# Minibinder design against dihydroxyacetone kinase

A histidine sits partway along the target strand that pairs with this 92-residue minibinder, in a site that also takes in nearby helices and the start of the target chain. The target is dihydroxyacetone kinase from Gammaproteobacteria, possibly just one domain of it. All structures here are predicted, and every effect comes from comparing modelled interfaces, with nothing measured.

Target sequence: MRWLCSPKSWPTPALKDNLAYLIGPAPLVSALDMKGFSLTLLKLNDLFEKALHEEVETLGWQKPVAFAPLRTQEHSAIHDRVEFTPSANPQVGEYVSVVTKTLIQLENRLNALDAKVGDGDTGSTFAQGAREIAQRLEENNLPLNDVSTLLLLVGERLATVMGGSSGVLMSIFFTAAGQKLHDGQSLADALLSGLAQMKQYGGADLGDRTLIDALQPALETLQKNDLQAAAQAAQQGAEATARMGKAGAGRSSYVNKENLDGVMDPGAVAVQRCLRPW

Starting binder: LRLTFELEPGDVLLITITNIDPDDAAVQVIALLNGRIVDVVRLETGESVTFLFFNFPDATEPTRVDILIRNHDEDGRQPVRVRIDIRERRAN

Modelled complex:
């Protein structure tokens, strides 16, 4: 099932309160090779309403069905903050510093790649997340000696500061990995568990032209404790995205495949570049 | 905050989420269809989003819709108030 577009301000509050009938979903109008969905809104008057209830014997017409009465609920959205104690660790701090600086420096380059296939904002989205973490690192406000809690905190902050589905999926990745590390898995296994959750919620897999194409080979190689081999696996995965003719997830899945040819996925490039210095 | 709906074949769900907090605040709304994220929307105070979900009348399985609403208040103020308007059409 596919949902329809959900604009930031759906038609006036009066429209949301005054939908009377639904007709369909049905294949009322289609062209043979078209993919898509149509939504038609009809403002009722007494004549139109009377006409809608007349019996008709045309193929494909479905009778109008009334919605149940409007139900309104009020709630409070509660924030679960990750609690932590700041701590120092020079080696972990260096990894965080290199990763965040790399993503910030790549902003314009990743945006340029994304503009060829998408909205042109992937670099800025990653840089927003990286700046949040880099600022906390500069302020000595990270639990660098508690990697499990660090991953949980990164997950929380990315969900807050990164926009769109990318921020949510990255939050899922880091939060699940942090929990698995807390439960006693090795770091590599914890990160692979986080990846599995991210794949489940995002609906993407290898070959779908996403950051997964670089990240999964890298993490699988990392289980062998060979960071340089992991970096090479990420590079090969990112390069392979340039030869993928169809994106399987995200907004680039709607782009003409001629526009994708020869262009690497910006998320995969980001992963490769974060591993390259090592 | 999590809202879960099961849509039997032919069912329709129209749902509107509005940030009604009186101060400058933000929430994130995440829509899931059968466990997969299909939309993520940020709502500033006074903003709303409307989703239309449905299951085909000839489907063989129900469709699960989850709506997650997360507090994105930058000031750390909690909680942030939302209003949820629900309209359903049941095939039976």
């Amino acid at each position: 099932m596919r949902w329809l577009c959900s604009p930031k301000s759906w038609p006036t509050p009066a429209l949301k309160d005054n939908l009377a009938y639904l007709i369909g979903p049905a294949p009322l109008v289609s062209a043979l090779d078209m993919k898509g969905f149509s939504l038609t809104l009809l403002k009722l008057n007494d004549l139109f309403e009377k006409a809608l209830h007349e019996e008709v014997e045309t193929l494909g017409w479905q009778k109008p069905v009334a919605f149940a009465p409007l139900r309104t609920q009020e709630h409070s959205a509660i924030h679960d903050r990750v609690e932590f104690t700041p701590s120092a660790n020079p080696q972990v701090g260096e990894y965080v510093s290199v990763v965040t600086k790399t993503l910030i420096q790549l902003e314009n380059r990743l945006n340029a790649l994304d503009a060829k296939v998408g909205d042109g904002d992937t670099g800025s989205t990653f840089a927003q997340g990286a700046r949040e973490i880099a600022q906390r690192l500069e302020e000595n406000n990270l639990p660098l000696n508690d990697v499990s809690t660090l991953l949980l905190l990164v997950g929380e902050r990315l969900a807050t500061v990164m926009g769109g589905s990318s921020g949510v999926l990255m939050s899922i990745f880091f939060t699940a990995a942090g929990q698995k590390l807390h439960d006693g898995q090795s770091l590599a296994d914890a990160l692979l568990s986080g990846l599995a959750q991210m794949k489940q919620y995002g609906g993407a897999d290898l070959g779908d032209r996403t950051l997964i194409d670089a990240l999964q080979p890298a993490l699988e190689t990392l289980q062998k404790n060979d960071l340089q081999a992991a970096a090479q696996a990420a590079q090969q995965g990112a390069e392979a995205t340039a030869r993928m003719g169809k994106a399987g997830a995200g907004r680039s899945s709607y782009v003409n495949k001629e526009n994708l040819d020869g262009v690497m996925d910006p998320g995969a490039v980001a992963v490769q570049r974060c591993l390259r210095p090592w | 905050l999590r809202l879960t709906f099961e849509l039997e074949p032919g069912d329709v769900l129209l749902i509107t989420i509005t940030n009604i907090d009186p101060d400058d605040a933000a929430v994130q709304v995440i829509a899931l269809l059968n466990g997969r994220i299909v939309d993520v929307v940020r709502l500033e105070t006074g903003e709303s989003v409307t989703f239309l979900f449905f299951n085909f009348p000839d489907a063989t399985e129900p469709t699960r819709v989850d709506i997650l609403i997360r507090n994105h208040d930058e000031d750390g103020r909690q909680p942030v108030r939302v209003r949820i308007d629900i309209r359903e059409r049941r095939a039976n």

Mutations are always in the binder. Each mutant is made from, and compared with, the best design so far, called the parent.

Mutant 1. Here valine 12 to histidine, isoleucine 37 to tyrosine and valine 80 to tyrosine together lower predicted binding sharply. In the parent, Val12 rests against target Leu22 and Phe67, and Val80 pairs its backbone with target Ala77. Ile37 lies against target Val168, Leu169 and Tyr201, with a backbone hydrogen bond to the tyrosine. The mutant cannot be placed reliably and is dropped. Rings may be too bulky for these sites, but no single mutation can be blamed.

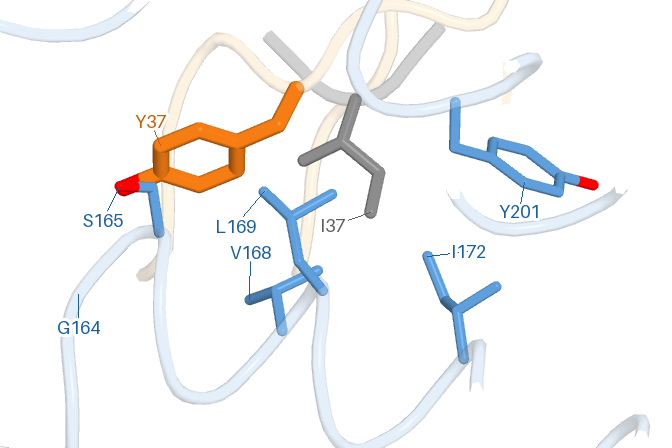
Isoleucine 37 to tyrosine beside target Val168, Leu169 and Tyr201, with the old side chain gray, the new one orange and target residues blue. These views use one predicted model apiece and draw its polar contacts as dashes; the description keeps to bonds found in a majority of the models.

Mutant 2. With phenylalanine 54 to methionine, histidine 72 to glutamine and aspartate 85 to leucine, predicted binding comes out about equal to the parent's. Met54 keeps target Pro25 but loses Phe37, and Gln72 still hydrogen-bonds to the backbone of target Ala159. Leu85 trades a salt bridge to target Lys16 and a hydrogen bond to Thr72 for simple packing on that threonine. Binder Arg83 gains a salt bridge to target Glu74, which may compensate. The parent stays.

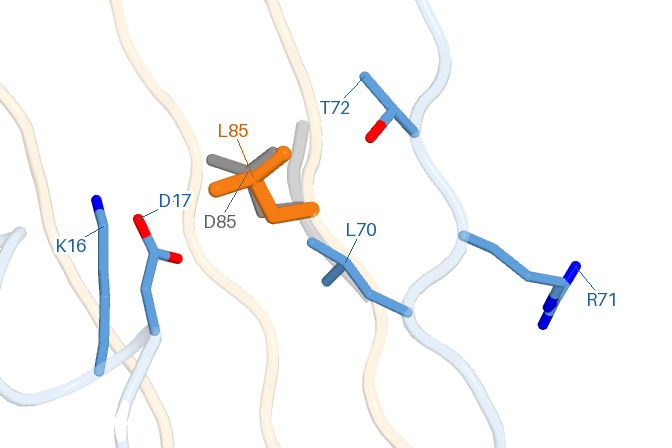
Aspartate 85 to leucine, with target Lys16, Leu70 and Thr72.

Mutant 3. In the variant with phenylalanine 54 to isoleucine, isoleucine 69 to alanine and arginine 83 to tyrosine, the binder's predicted hold on the target is far weaker. The parent's Phe54 contacts target Pro25 and Phe37, Ile69 grazes target Ala77, and Arg83 lies along target Thr72 and Glu74. No dependable pose emerges, so the mutant is discarded. Losing a positive charge beside the glutamate could matter, as could shrinking a strand residue that may support the fold.

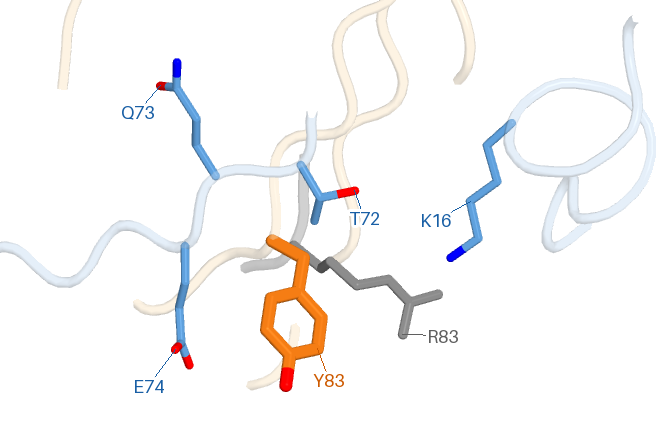
Arginine 83 to tyrosine, with target Lys16, Thr72 and Glu74.

Mutant 4. After phenylalanine 54 to leucine, the modelled complex stays about as stable as before. On the binder's fifth strand, the leucine keeps target Pro25 and exchanges Phe37 for Trp3. A medium-sized hydrophobic side chain seems able to cover this patch as well as a ring does. The mutation is not kept.

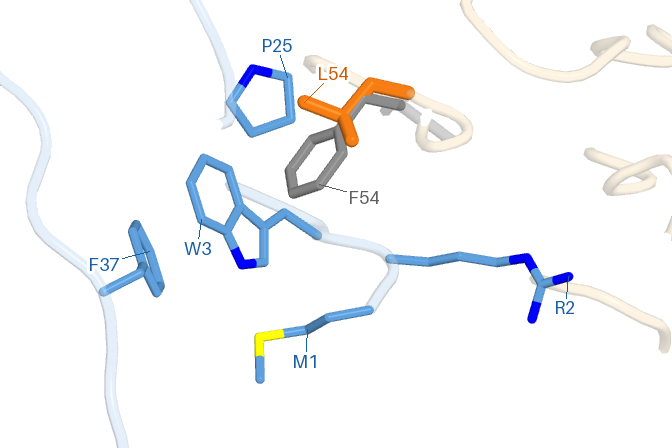
Phenylalanine 54 to leucine, with target Trp3, Pro25 and Phe37.

Mutant 5. The histidine 72 to asparagine variant is a keeper, predicted to bind the target better. In this binder loop, the histidine touches target Thr160 and hydrogen-bonds to the backbone of Ala159. The asparagine keeps the threonine contact, while binder Gln28 takes over the hydrogen bond. A shorter polar side chain may let the loop and its neighbors settle more comfortably against the target helix. This becomes the parent.

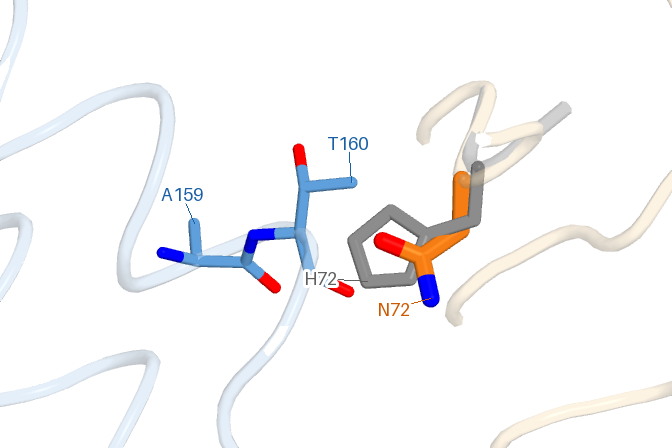
Histidine 72 to asparagine, with target Ala159 and Thr160.

Mutant 6. Per the model, aspartate 39 to glutamine, valine 80 to leucine and arginine 90 to threonine probably impair recognition of the target. Gln39 still touches target Leu4 but lacks the aspartate's hydrogen bond to Ser6. Leu80 keeps its backbone pairing with target Ala77 and reaches His79, while position 90 makes no lasting contact either way. Nearby, binder Arg81 loses its salt bridge to target Glu74, and binder Val82 leaves target His75. The larger leucine may disturb the paired strands, though its effect is not isolated. The set is dropped.

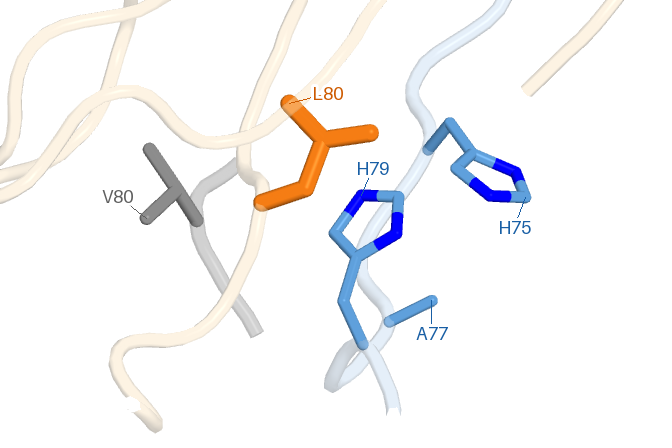
Valine 80 to leucine, with target His75, Ala77 and His79.

Mutant 7. Here glutamate 74 to arginine raises predicted binding. The glutamate, in a binder loop, only brushes target Thr160. The longer arginine also reaches target Gln128, Arg157 and Val161, but just as lightly. Reversing the charge may suit the nearby target Glu132, although no salt bridge appears and the contacts do not really explain the gain. Arg74 is carried forward.

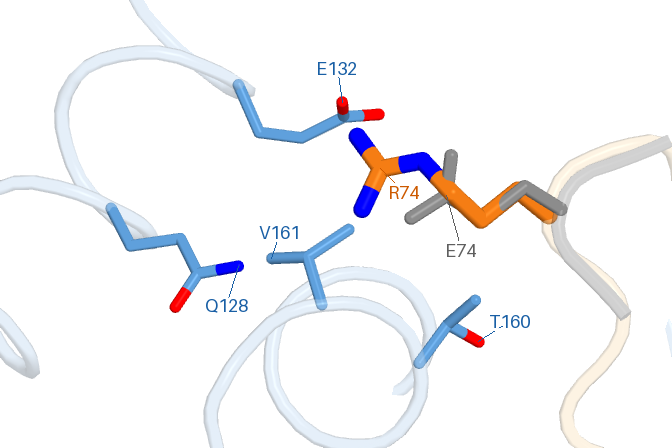
Glutamate 74 to arginine, with target Gln128, Glu132, Thr160 and Val161.

Mutant 8. With phenylalanine 54 to leucine, now in the background of Asn72 and Arg74, predicted binding comes out level with the parent's. The phenylalanine here touches target Trp3 and Pro25, and the leucine only Pro25. The proline contact persists with phenylalanine, methionine and leucine, while the neighboring aromatic contacts appear dispensable. Phe54 stays.

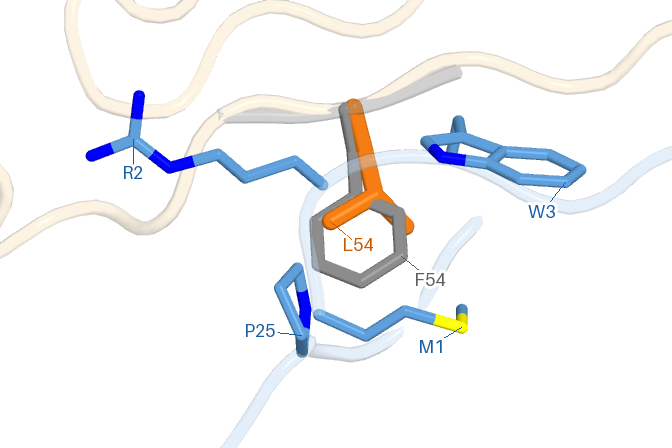
Phenylalanine 54 to leucine, with target Met1, Arg2, Trp3 and Pro25.

Mutant 9. In the valine 82 to histidine variant, the binder's modelled hold on the target is essentially unchanged. Both residues pair with target His75 from the binder's last strand and lie against it. The histidine adds a side-chain hydrogen bond to that residue's backbone and spreads onto target Ser76 and Ala77. Binder Ile84 loses touch with target His75, however, which may cancel the benefit. The parent is retained.

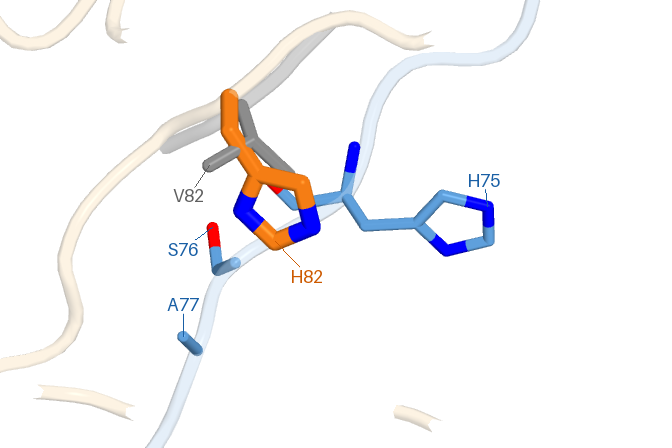
Valine 82 to histidine, with target His75, Ser76 and Ala77.

Mutant 10. Following aspartate 73 to glutamine, the predicted complex holds much as before. Either side chain merely skims target His79 and Thr160 from the binder loop, so the charge seems to matter little. A new hydrogen bond from the backbone of binder Arg74 to target Arg157 brings no clear gain, and the mutation is left out.

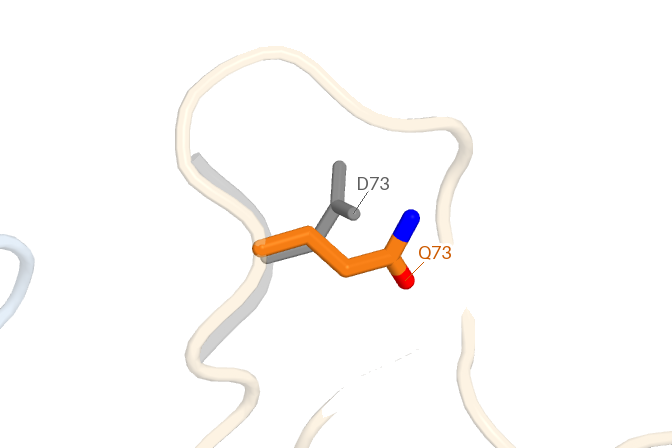
Aspartate 73 to glutamine, with no target residue near enough to draw.

Mutant 11. The arginine 70 to proline variant is one to drop, as it is predicted to bind worse. The arginine has only glancing contact with target Ala77 and Ala159, and the proline with Ala77 alone. Proline lacks a backbone NH and fits poorly in strands, so it may distort the sixth strand and the loop after it. In keeping with that, binder Gln78 loses a hydrogen bond to the backbone of target His79, and binder Pro79 comes off target Ser76.

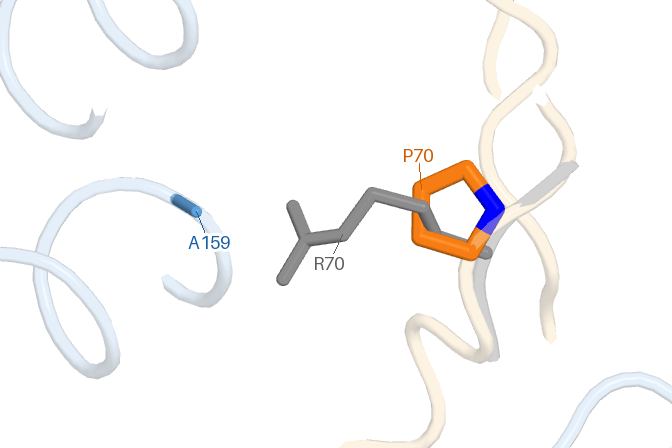
Arginine 70 to proline, with target Ala159.

Mutant 12. Per the model, leucine 3 to glutamine, aspartate 73 to asparagine and valine 82 to histidine probably enhance recognition of the target. On the first strand, Leu3 hardly reaches target Gln73, whereas Gln3 hydrogen-bonds to it, amide to amide. Asn73 stays peripheral, and His82 again covers target His75, Ser76 and Ala77. Elsewhere, binder Thr50 pairs with target Ser6 and binder Val38 meets target Trp3. Since His82 alone is neutral, Gln3 is a plausible contributor, but the gain belongs to the combination. All three enter the parent.

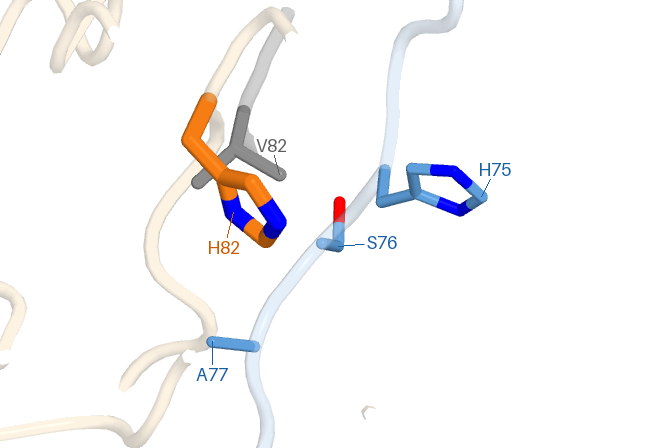
Valine 82 to histidine in the combined mutant, with target His75, Ser76 and Ala77.

Mutant 13. Here proline 22 to aspartate keeps predicted binding steady. Neither residue in this binder loop makes sustained contact with the target, which probably explains the tolerance. The salt bridge from binder Arg81 to target Glu74 disappears without evident cost. Pro22 stays.

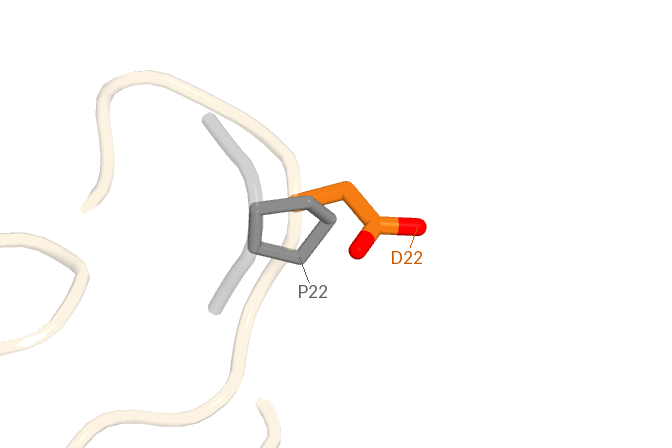
Proline 22 to aspartate, with no target residue within drawing range.

Mutant 14. With phenylalanine 53 to threonine, binding in the model comes out close to the parent's. The ring lies against target Trp3, while the smaller, strand-friendly threonine touches Leu4 instead. Binder Leu52 and Phe54 pick up target Leu39 and Phe37 respectively, but binder Arg42 and Glu47 lose their bonds to target Lys8. The exchanges seem to balance, and the parent stands.

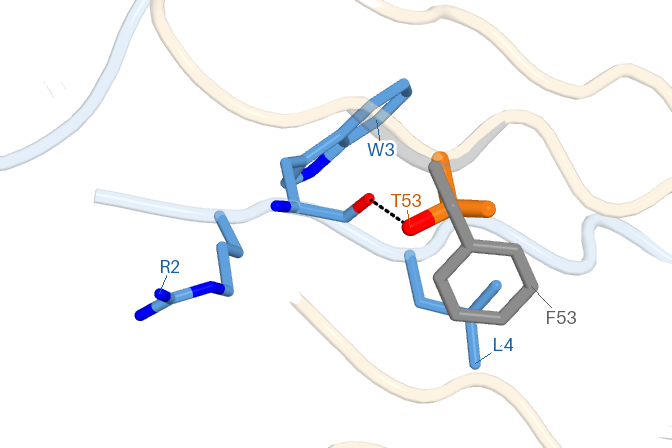
Phenylalanine 53 to threonine, with target Arg2, Trp3 and Leu4.

Mutant 15. In the arginine 83 to glutamate variant, the binder's predicted hold is weaker. Arg83 lies along target Thr72 and Glu74, close to the like charge of target Lys16. A glutamate might seem to suit that lysine, yet it ends up only grazing target His75 and Ser76 in a shifted pose. Repulsion from target Glu74 and the loss of the arginine's long packing surface are plausible causes. Arg83 is retained.

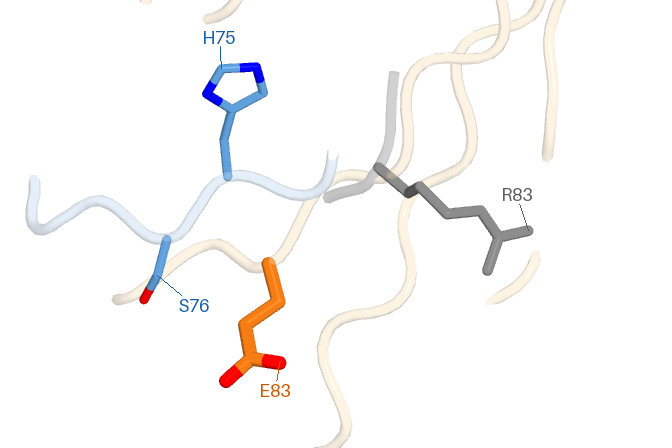
Arginine 83 to glutamate near target His75 and Ser76, with the old binder laid onto the new pose.

Mutant 16. After arginine 87 to glutamine, the computed complex is about as strong as before. On the last strand, the glutamine keeps the arginine's packing against target Phe67 and Leu70 but gives up its hydrogen bonds to the backbone of target Lys16 and Leu19. This suggests that the side chain's stem matters more than its charged tip. The mutation is not adopted.

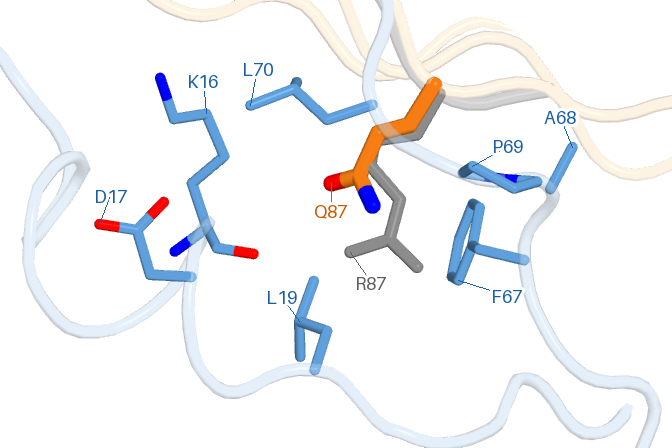
Arginine 87 to glutamine, with target Lys16, Leu19, Phe67 and Leu70.

Mutant 17. The valine 27 to isoleucine variant shows no predicted gain or loss. Both side chains on the third strand make only marginal contact with target Ala77, so the extra carbon apparently finds little to do. The parent stays.

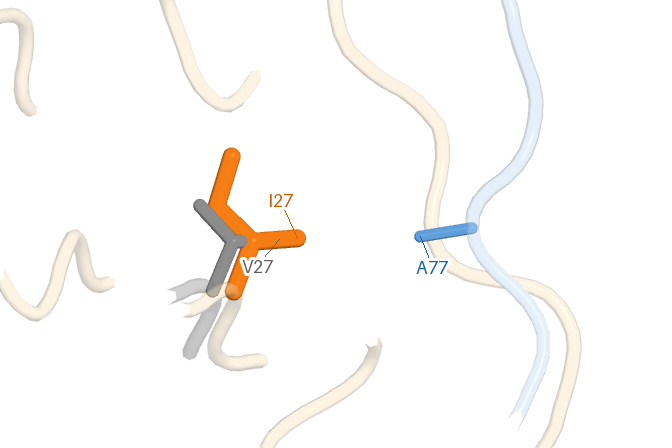
Valine 27 to isoleucine, with target Ala77.

The best design overall is mutant 12, which carries Gln3, Asn72, Asn73, Arg74 and His82. It is predicted to bind far better than the starting binder, with a confidently modelled interface.

Final binder: LRQTFELEPGDVLLITITNIDPDDAAVQVIALLNGRIVDVVRLETGESVTFLFFNFPDATEPTRVDILIRNNNRDGRQPVRHRIDIRERRAN

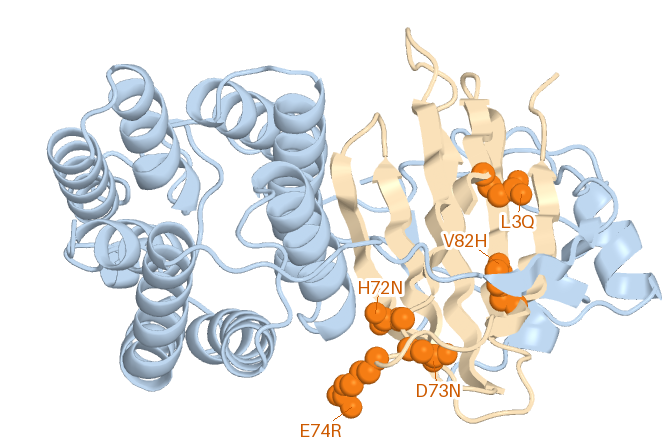
The final complex, with the target pale blue, the binder pale orange and side chains that differ from the start as orange spheres.

The predictions favor a binder that pairs with the target along two stretches of backbone. Binder positions 80 to 88 run along target Ala77 to Ala68, and positions 50 to 54 along target Ser6 to Arg2. Hydrophobic side chains fill out the modelled interface: binder Ile30, Leu32, Ile37 and Val40 cover the patch around target Val168 and Tyr201, and binder Val12 meets target Leu22 and Phe67.

The model prefers asparagine to histidine at binder position 72, arginine to glutamate at 74, and arginine to glutamate at 83, beside target Glu74. Glutamine at 3, facing target Gln73, is favored in combination with Asn73 and His82. Position 54 accepts phenylalanine or leucine against target Pro25, and positions 22, 27, 53, 73 and 87 tolerate the substitutions tried.

The predictions argue most directly against proline at 70 and a negative charge at 83. Rings at 12, 37 and 80, tyrosine at 83 and leucine at 80 also warrant caution, though each appears only alongside other mutations.